# Side-chain replacements in a minibinder against a staphylococcal sugar-phosphate isomerase

The target was an RpiB/LacA/LacB family sugar-phosphate isomerase from Staphylococcus.

Target sequence: MKLYLNATTKGQALKEKLLSFLVAKGHDVVDLTSSEDGDDVFKVTQQTVMKIQSDLESKAIIVDDYGIAPFIIANKYKHIICASVSDEQSSKMTRRHNNTNIIVLGSEIIGATLVQNCADAFFKADYDAGRHQIRIDMLNHMC

Starting binder: QTEEEEFYEKAYEVMDKIVEKLGLEEGYDYLPLLFKNIVNAPDLIFNSPEGFELFLEHFEKFLS

Here is the predicted structure of the unmutated complex.
Amino acid sequence: MKLYLNATTKGQALKEKLLSFLVAKGHDVVDLTSSEDGDDVFKVTQQTVMKIQSDLESKAIIVDDYGIAPFIIANKYKHIICASVSDEQSSKMTRRHNNTNIIVLGSEIIGATLVQNCADAFFKADYDAGRHQIRIDMLNHMC
Amino acid sequence: QTEEEEFYEKAYEVMDKIVEKLGLEEGYDYLPLLFKNIVNAPDLIFNSPEGFELFLEHFEKFLS
């Protein structure tokens, strides 16, 4: 599963720490961040949405100061379910209940350790559900 | 699900409160977007007075 990572200029420092963490964990991460567009939250969000719309199995994380503007903007797009998360439990539950494909994180709201846990929970919850469903189907077929 | 029903009832109550606070009488076209945001940010909207005010400020600004 491919994970797209983007940030506004305001979220860039936290995004760099998150990128390093996700790469170290072995995730397939593509950093979309552009120095040219980082001050335009509409462009940052649109570019991220376009990646998800071209591959609906992919997921994305956008980092901003409060994580509110990208959250509102992303939810305007078809096939996008974006959540504003502030802890690991919310990140896990939004995947399980709402089939969320984009989460937004606020550098002014969340510290670096909690951001890492939110990202890991977001990615892990989707993967575990898919694997369990396939395994159950295989077992039922053998009977 | 009673727990899920209670959550959505709270989400509708919050939506009505936001519509009233922002004076969005012509905002029927925005209601699907508003509701989608509310149910996908319960910590921001339900559990933080500061988060709720930040959301209101941004929602009106980025509605269009």

All structures and effects on binding were computed, not measured.

## Trial 1: N40→E, D43→E, F55→R

In the starting binder, the first reference, N40 hydrogen-bonded to target S84 and N98, D43 bonded to target S86 and S90, and F55 lay against target F71 and I72. The calculation strongly disfavored the replacements. No reliable pose emerged, possibly because charges had been placed beside nonpolar surface.

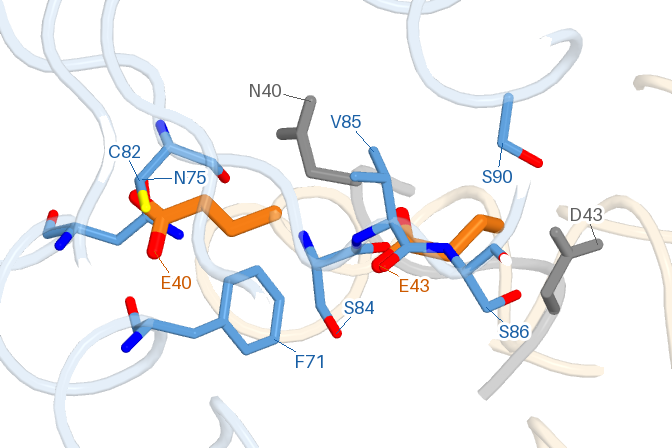
N40→E and D43→E overlaid on the reference pose, with old side chains gray, new ones orange and target residues, including F71, S84 and S86, blue. Each close-up shows one of several predicted models, with close polar atoms joined by dashes; the text counts only contacts that most of the models share.

## Trial 2: K36→Y, A41→F, L63→F

Binder K36 hydrogen-bonded to the target backbone at N75 and I80, A41 touched target F71, and L63 grazed target K76. The modelled interaction became much weaker, with no dependable placement. Tyrosine may have lost lysine's bonds, or phenylalanine may have crowded the loop.

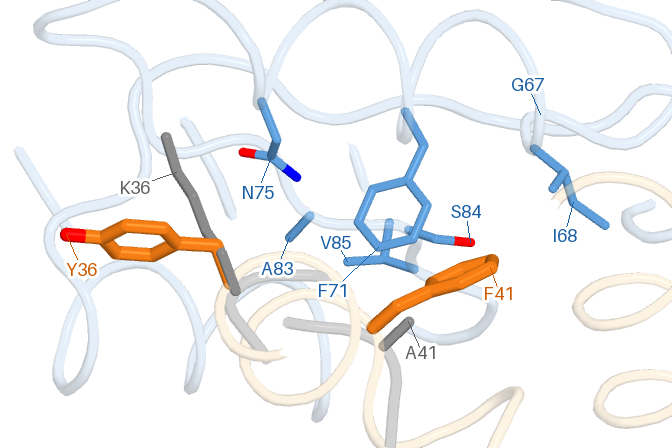
K36→Y and A41→F overlaid on the reference pose near target F71 and N75.

## Trial 3: A41→L, L44→H, L63→V

Binder A41 and L44 rested on target F71 and I68, respectively, while L63 was peripheral. This set was heavily disfavored by the calculation and could not be placed confidently. Bulk at position 41 was again a plausible, unisolated cause.

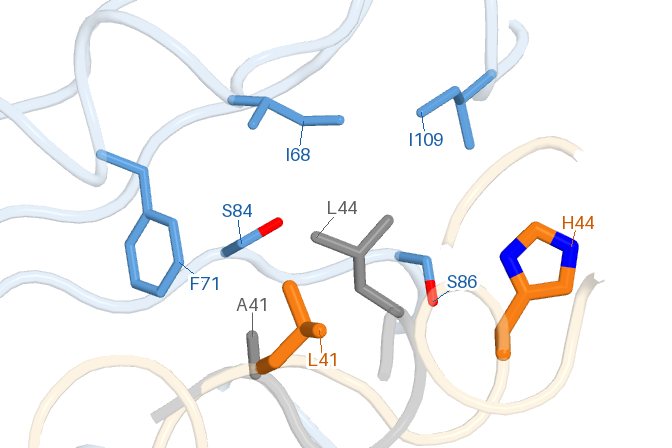
L44→H and A41→L overlaid on the reference pose near target I68 and F71.

## Trial 4: Y8→I, L44→Q, F59→Y

Binder Y8, in helix 1, had no lasting target contact; L44 met target I68, and F59 met target I72. The modelled interaction weakened sharply. The pose was unresolved, but polar glutamine may have covered I68 poorly.

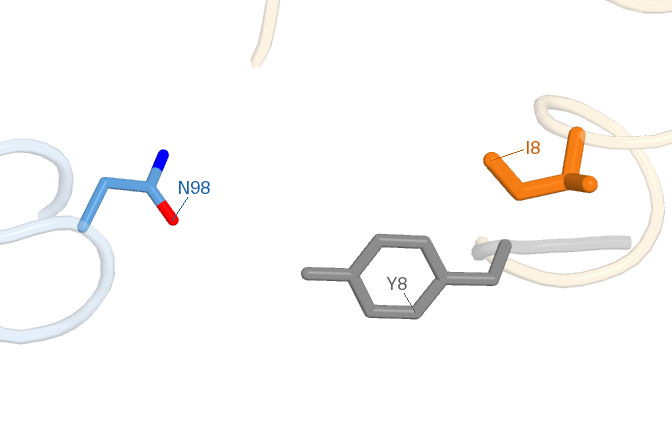
Y8→I overlaid on the reference pose, with target N98.

## Trial 5: N37→L, H58→E

Binder N37, in helix 2, touched target F71 and I72 and hydrogen-bonded to N75; H58, in helix 4, contacted target I68 and A69. The calculation favored the pair, which entered the reference. L37 kept all three neighbors without the hydrogen bond, E58 retained I68, and binder F62 left target F42. Leucine probably suited the hydrophobic patch better, although neither replacement was tested alone.

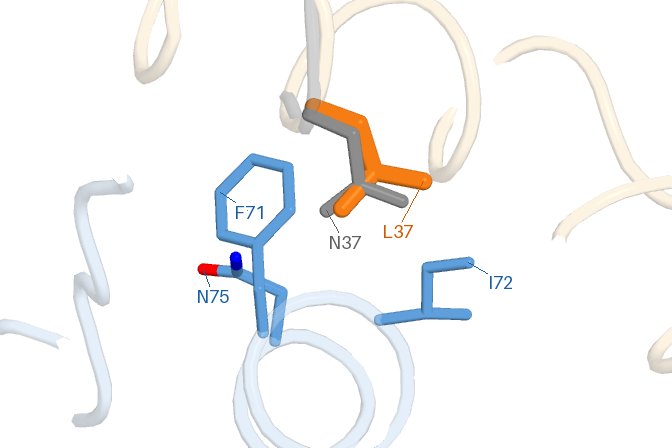
N37→L beside target F71, I72 and N75.

## Trial 6: L37→M, L54→E, E58→Y

Binder L37 sat against target F71, I72 and N75, L54 against Y66, and E58 against I68. A much weaker modelled interaction followed, without a credible pose. A carboxylate facing the ring of target Y66 may have contributed.

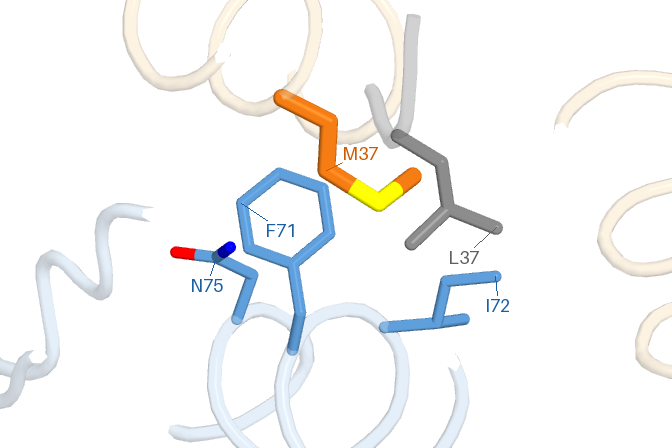
L37→M with target F71, I72 and N75.

## Trial 7: L44→W, F62→I

Binder L44 touched target I68, and F62 touched target I72 and K76. The modelled interaction was essentially unchanged, so the reference stayed. W44 reached target I68 and I109, and I62 met target F42, A69, I72 and I73. Binder D43 lost its hydrogen bonds, perhaps offsetting the broader packing.

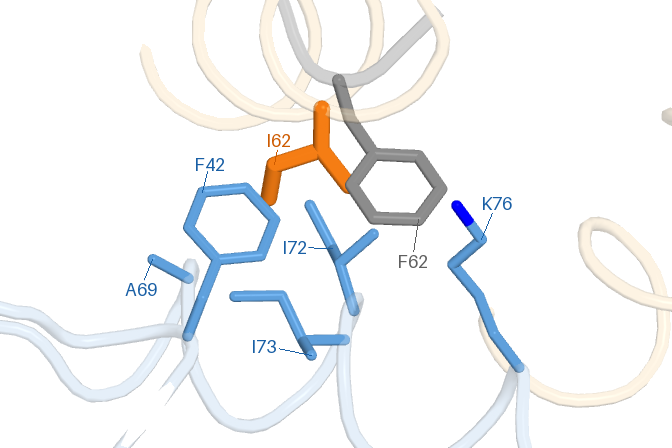
F62→I near target F42, I72 and K76, with the old binder overlaid on the new pose.

## Trial 8: Y28→E, D43→G, F59→Y

Binder loop residue Y28 lacked a persistent contact, D43 bonded to target S86 and S90 near D87, and F59 lay on target I72. The modelled interaction grew stronger, making this the reference. G43 and Y59 only brushed the target. Binder E3 gained a salt bridge to target R96, and F62 exchanged target K76 for F42 and A69. Relief of repulsion from D87 may have outweighed the lost bonds.

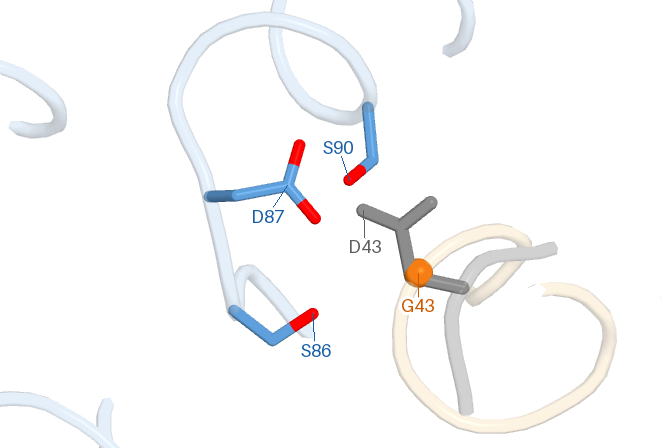
D43→G beside target S86, D87 and S90.

## Trial 9: N40→Q, F55→L

Binder N40 touched target F71 and A83 and shared a backbone hydrogen bond with S84; F55 contacted target F71 and I72. The pair was strongly disfavored by the calculation. Yet Q40 added hydrogen bonds to target C82, N98 and T100, and L55 kept both partners. Binder E3 lost its salt bridge and E58 some packing, but the contacts did not clearly explain so large a decline.

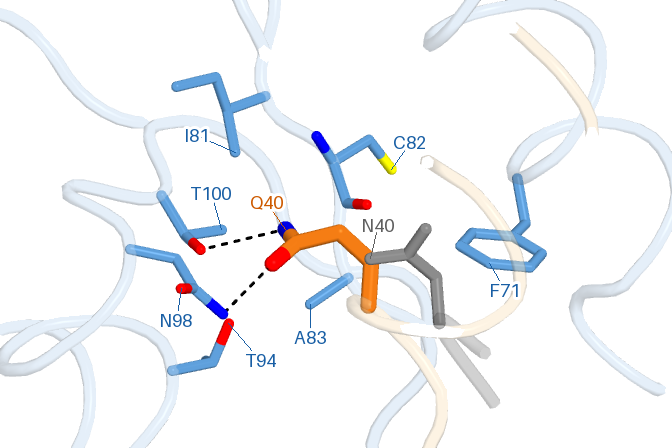
N40→Q among target F71, C82, N98 and T100.

## Trial 10: K36→E, V39→Q

In binder helix 2, K36 bonded to the target backbone, whereas V39 had no regular partner. The modelled interaction became far weaker. The binder shifted, with E36 forming a salt bridge to target R135 and Q39 skimming N98. Glutamate cannot donate lysine's hydrogen bonds, which may have released an anchor.

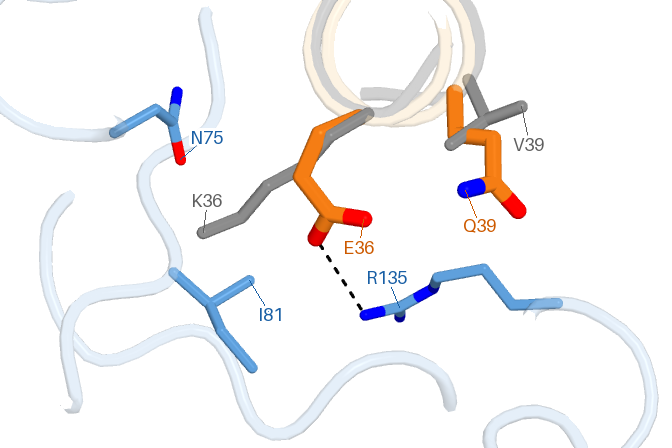
K36→E and V39→Q with target N75, I81 and R135, the old binder overlaid on the new pose.

## Trial 11: E25→K, F46→M, E60→K

Binder E25 (loop), F46 (helix 3) and E60 (helix 4) made no sustained target contact. The replacements were favored by the calculation and joined the reference. The new residues also stayed off the interface, while binder Y59 settled onto target I72 and E3 lost its salt bridge. The contacts left the gain largely unexplained; altered charge or internal packing might have helped.

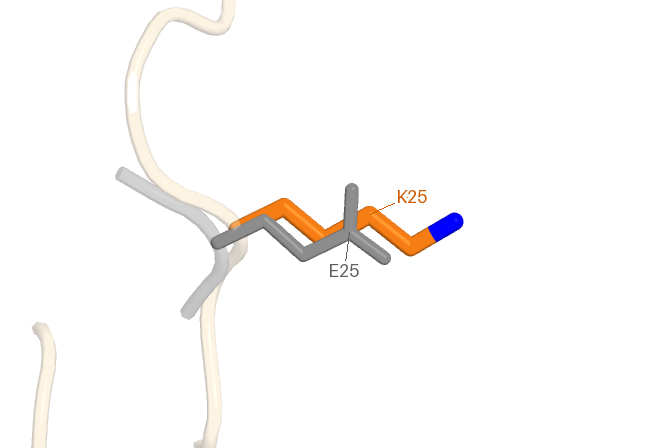
E25→K, with no target residue close enough to draw.

## Trial 12: L33→V, L37→M, Y59→F

Binder L33 leaned on target N75 and K76, L37 on F71, I72 and N75, and Y59 on I72. The calculation disfavored this variant by a wide margin. M37 and F59 preserved those contacts, but V33 scarcely reached the target, and binder F62 lost target A69. Valine's shorter reach and lower helix propensity were possible causes.

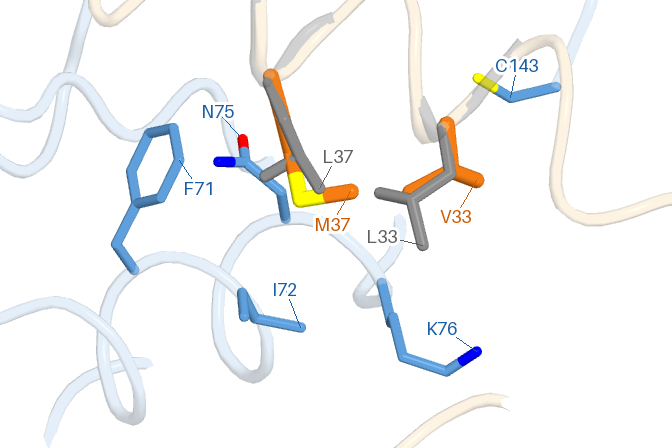
L37→M and L33→V near target F71, N75 and K76, with the old binder overlaid on the new pose.

## Trial 13: L33→P, L37→G, E58→K

Binder L33 and L37 both adjoined target N75, and E58 rested on target I68 and A69. The modelled interaction weakened greatly, leaving no trustworthy pose. Proline and glycine probably destabilized helix 2 while removing its leucine packing.

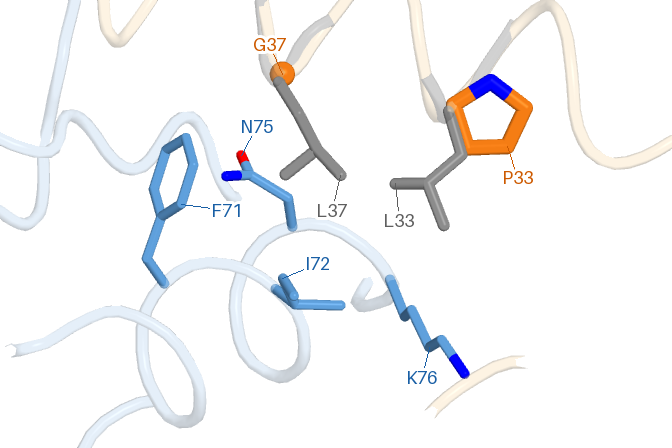
L37→G and L33→P overlaid on the reference pose near target F71, I72, N75 and K76.

## Trial 14: L37→F, L44→Y

Binder L37 covered target F71, I72 and N75, and L44 covered I68. The aromatic pair was strongly disfavored by the calculation, and its placement was uncertain. Since position 44 had accommodated tryptophan, crowding at 37 seemed the likelier cause.

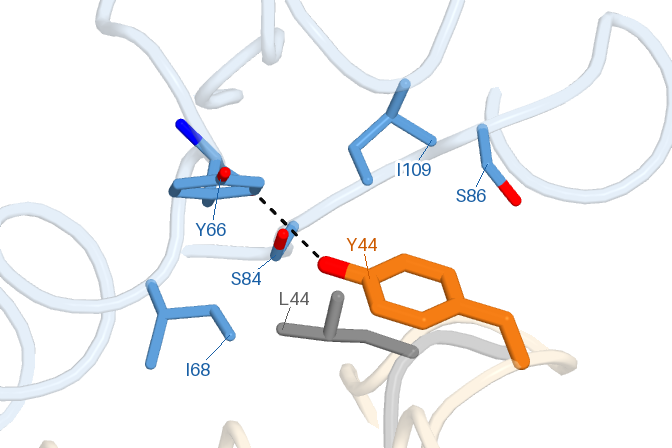
L44→Y with target Y66, I68 and I109.

## Trial 15: L44→S, F55→I

Binder L44 and F55 contacted target I68 and I72, respectively. Their replacement left the modelled interaction much weaker, with no well-defined pose. The smaller side chains may have covered these isoleucines inadequately.

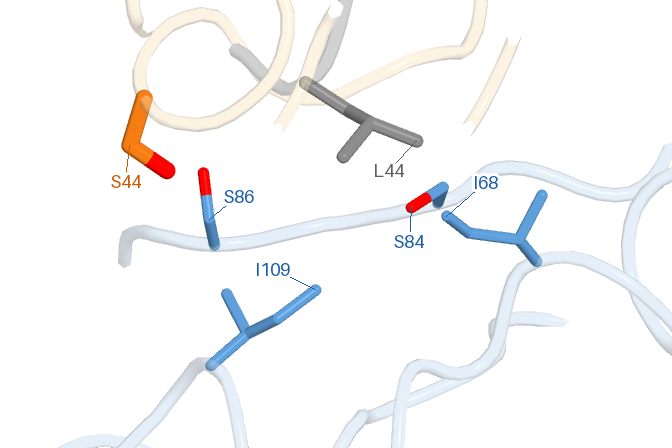
L44→S overlaid on the reference pose near target I68 and I109.

## Trial 16: E58→K, Y59→N, F62→T

Along binder helix 4, E58 met target I68 and A69, Y59 met I72, and F62 met F42, A69, I72 and I73. The calculation heavily disfavored the set and gave no reliable arrangement. Losing both rings plausibly removed important hydrophobic contact, though the charge reversal could also have mattered.

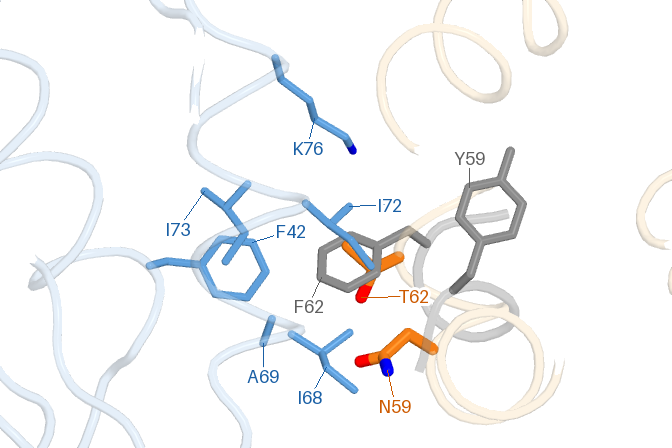
F62→T and Y59→N overlaid on the reference pose near target F42, A69, I72 and I73.

## The resulting design and what the predictions favored

The best design came from trial 11 and carried E25→K, Y28→E, N37→L, D43→G, F46→M, H58→E, F59→Y and E60→K. Its modelled interaction was far stronger than the starting binder's, and its interface was confidently predicted.

Final sequence: QTEEEEFYEKAYEVMDKIVEKLGLKEGEDYLPLLFKLIVNAPGLIMNSPEGFELFLEEYKKFLS

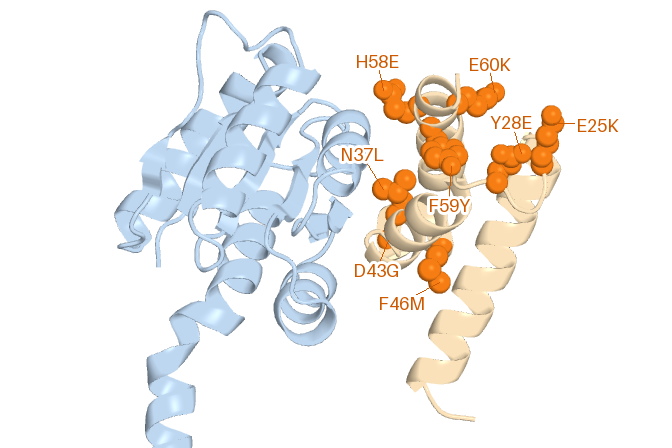
The final complex, with the target pale blue, the binder pale orange and side chains that differ from the start as orange spheres.

The predictions favored nonpolar coverage of the target helix bearing I68, A69, F71, I72 and I73, and of nearby Y66 and F42. The binder supplied leucine at 37 and 54, a small alanine at 41, sizeable hydrophobic residues at 44 and 62, and aromatic rings at 55 and 59. Beside this patch, binder L33 lay on target N75 and K76, K36 donated hydrogen bonds to the target backbone, and N40 bonded to target S84 and N98. Glycine at 43 avoided placing an acid near target D87.

Disfavored combinations disrupted helix 2, reversed the charge at 36 or 58, lengthened 40, enlarged 41, replaced leucine at 33 or 37, or put polar or charged residues at 44, 54, 55 or 62. Because replacements always came in groups, these preferences for individual positions remain inferences.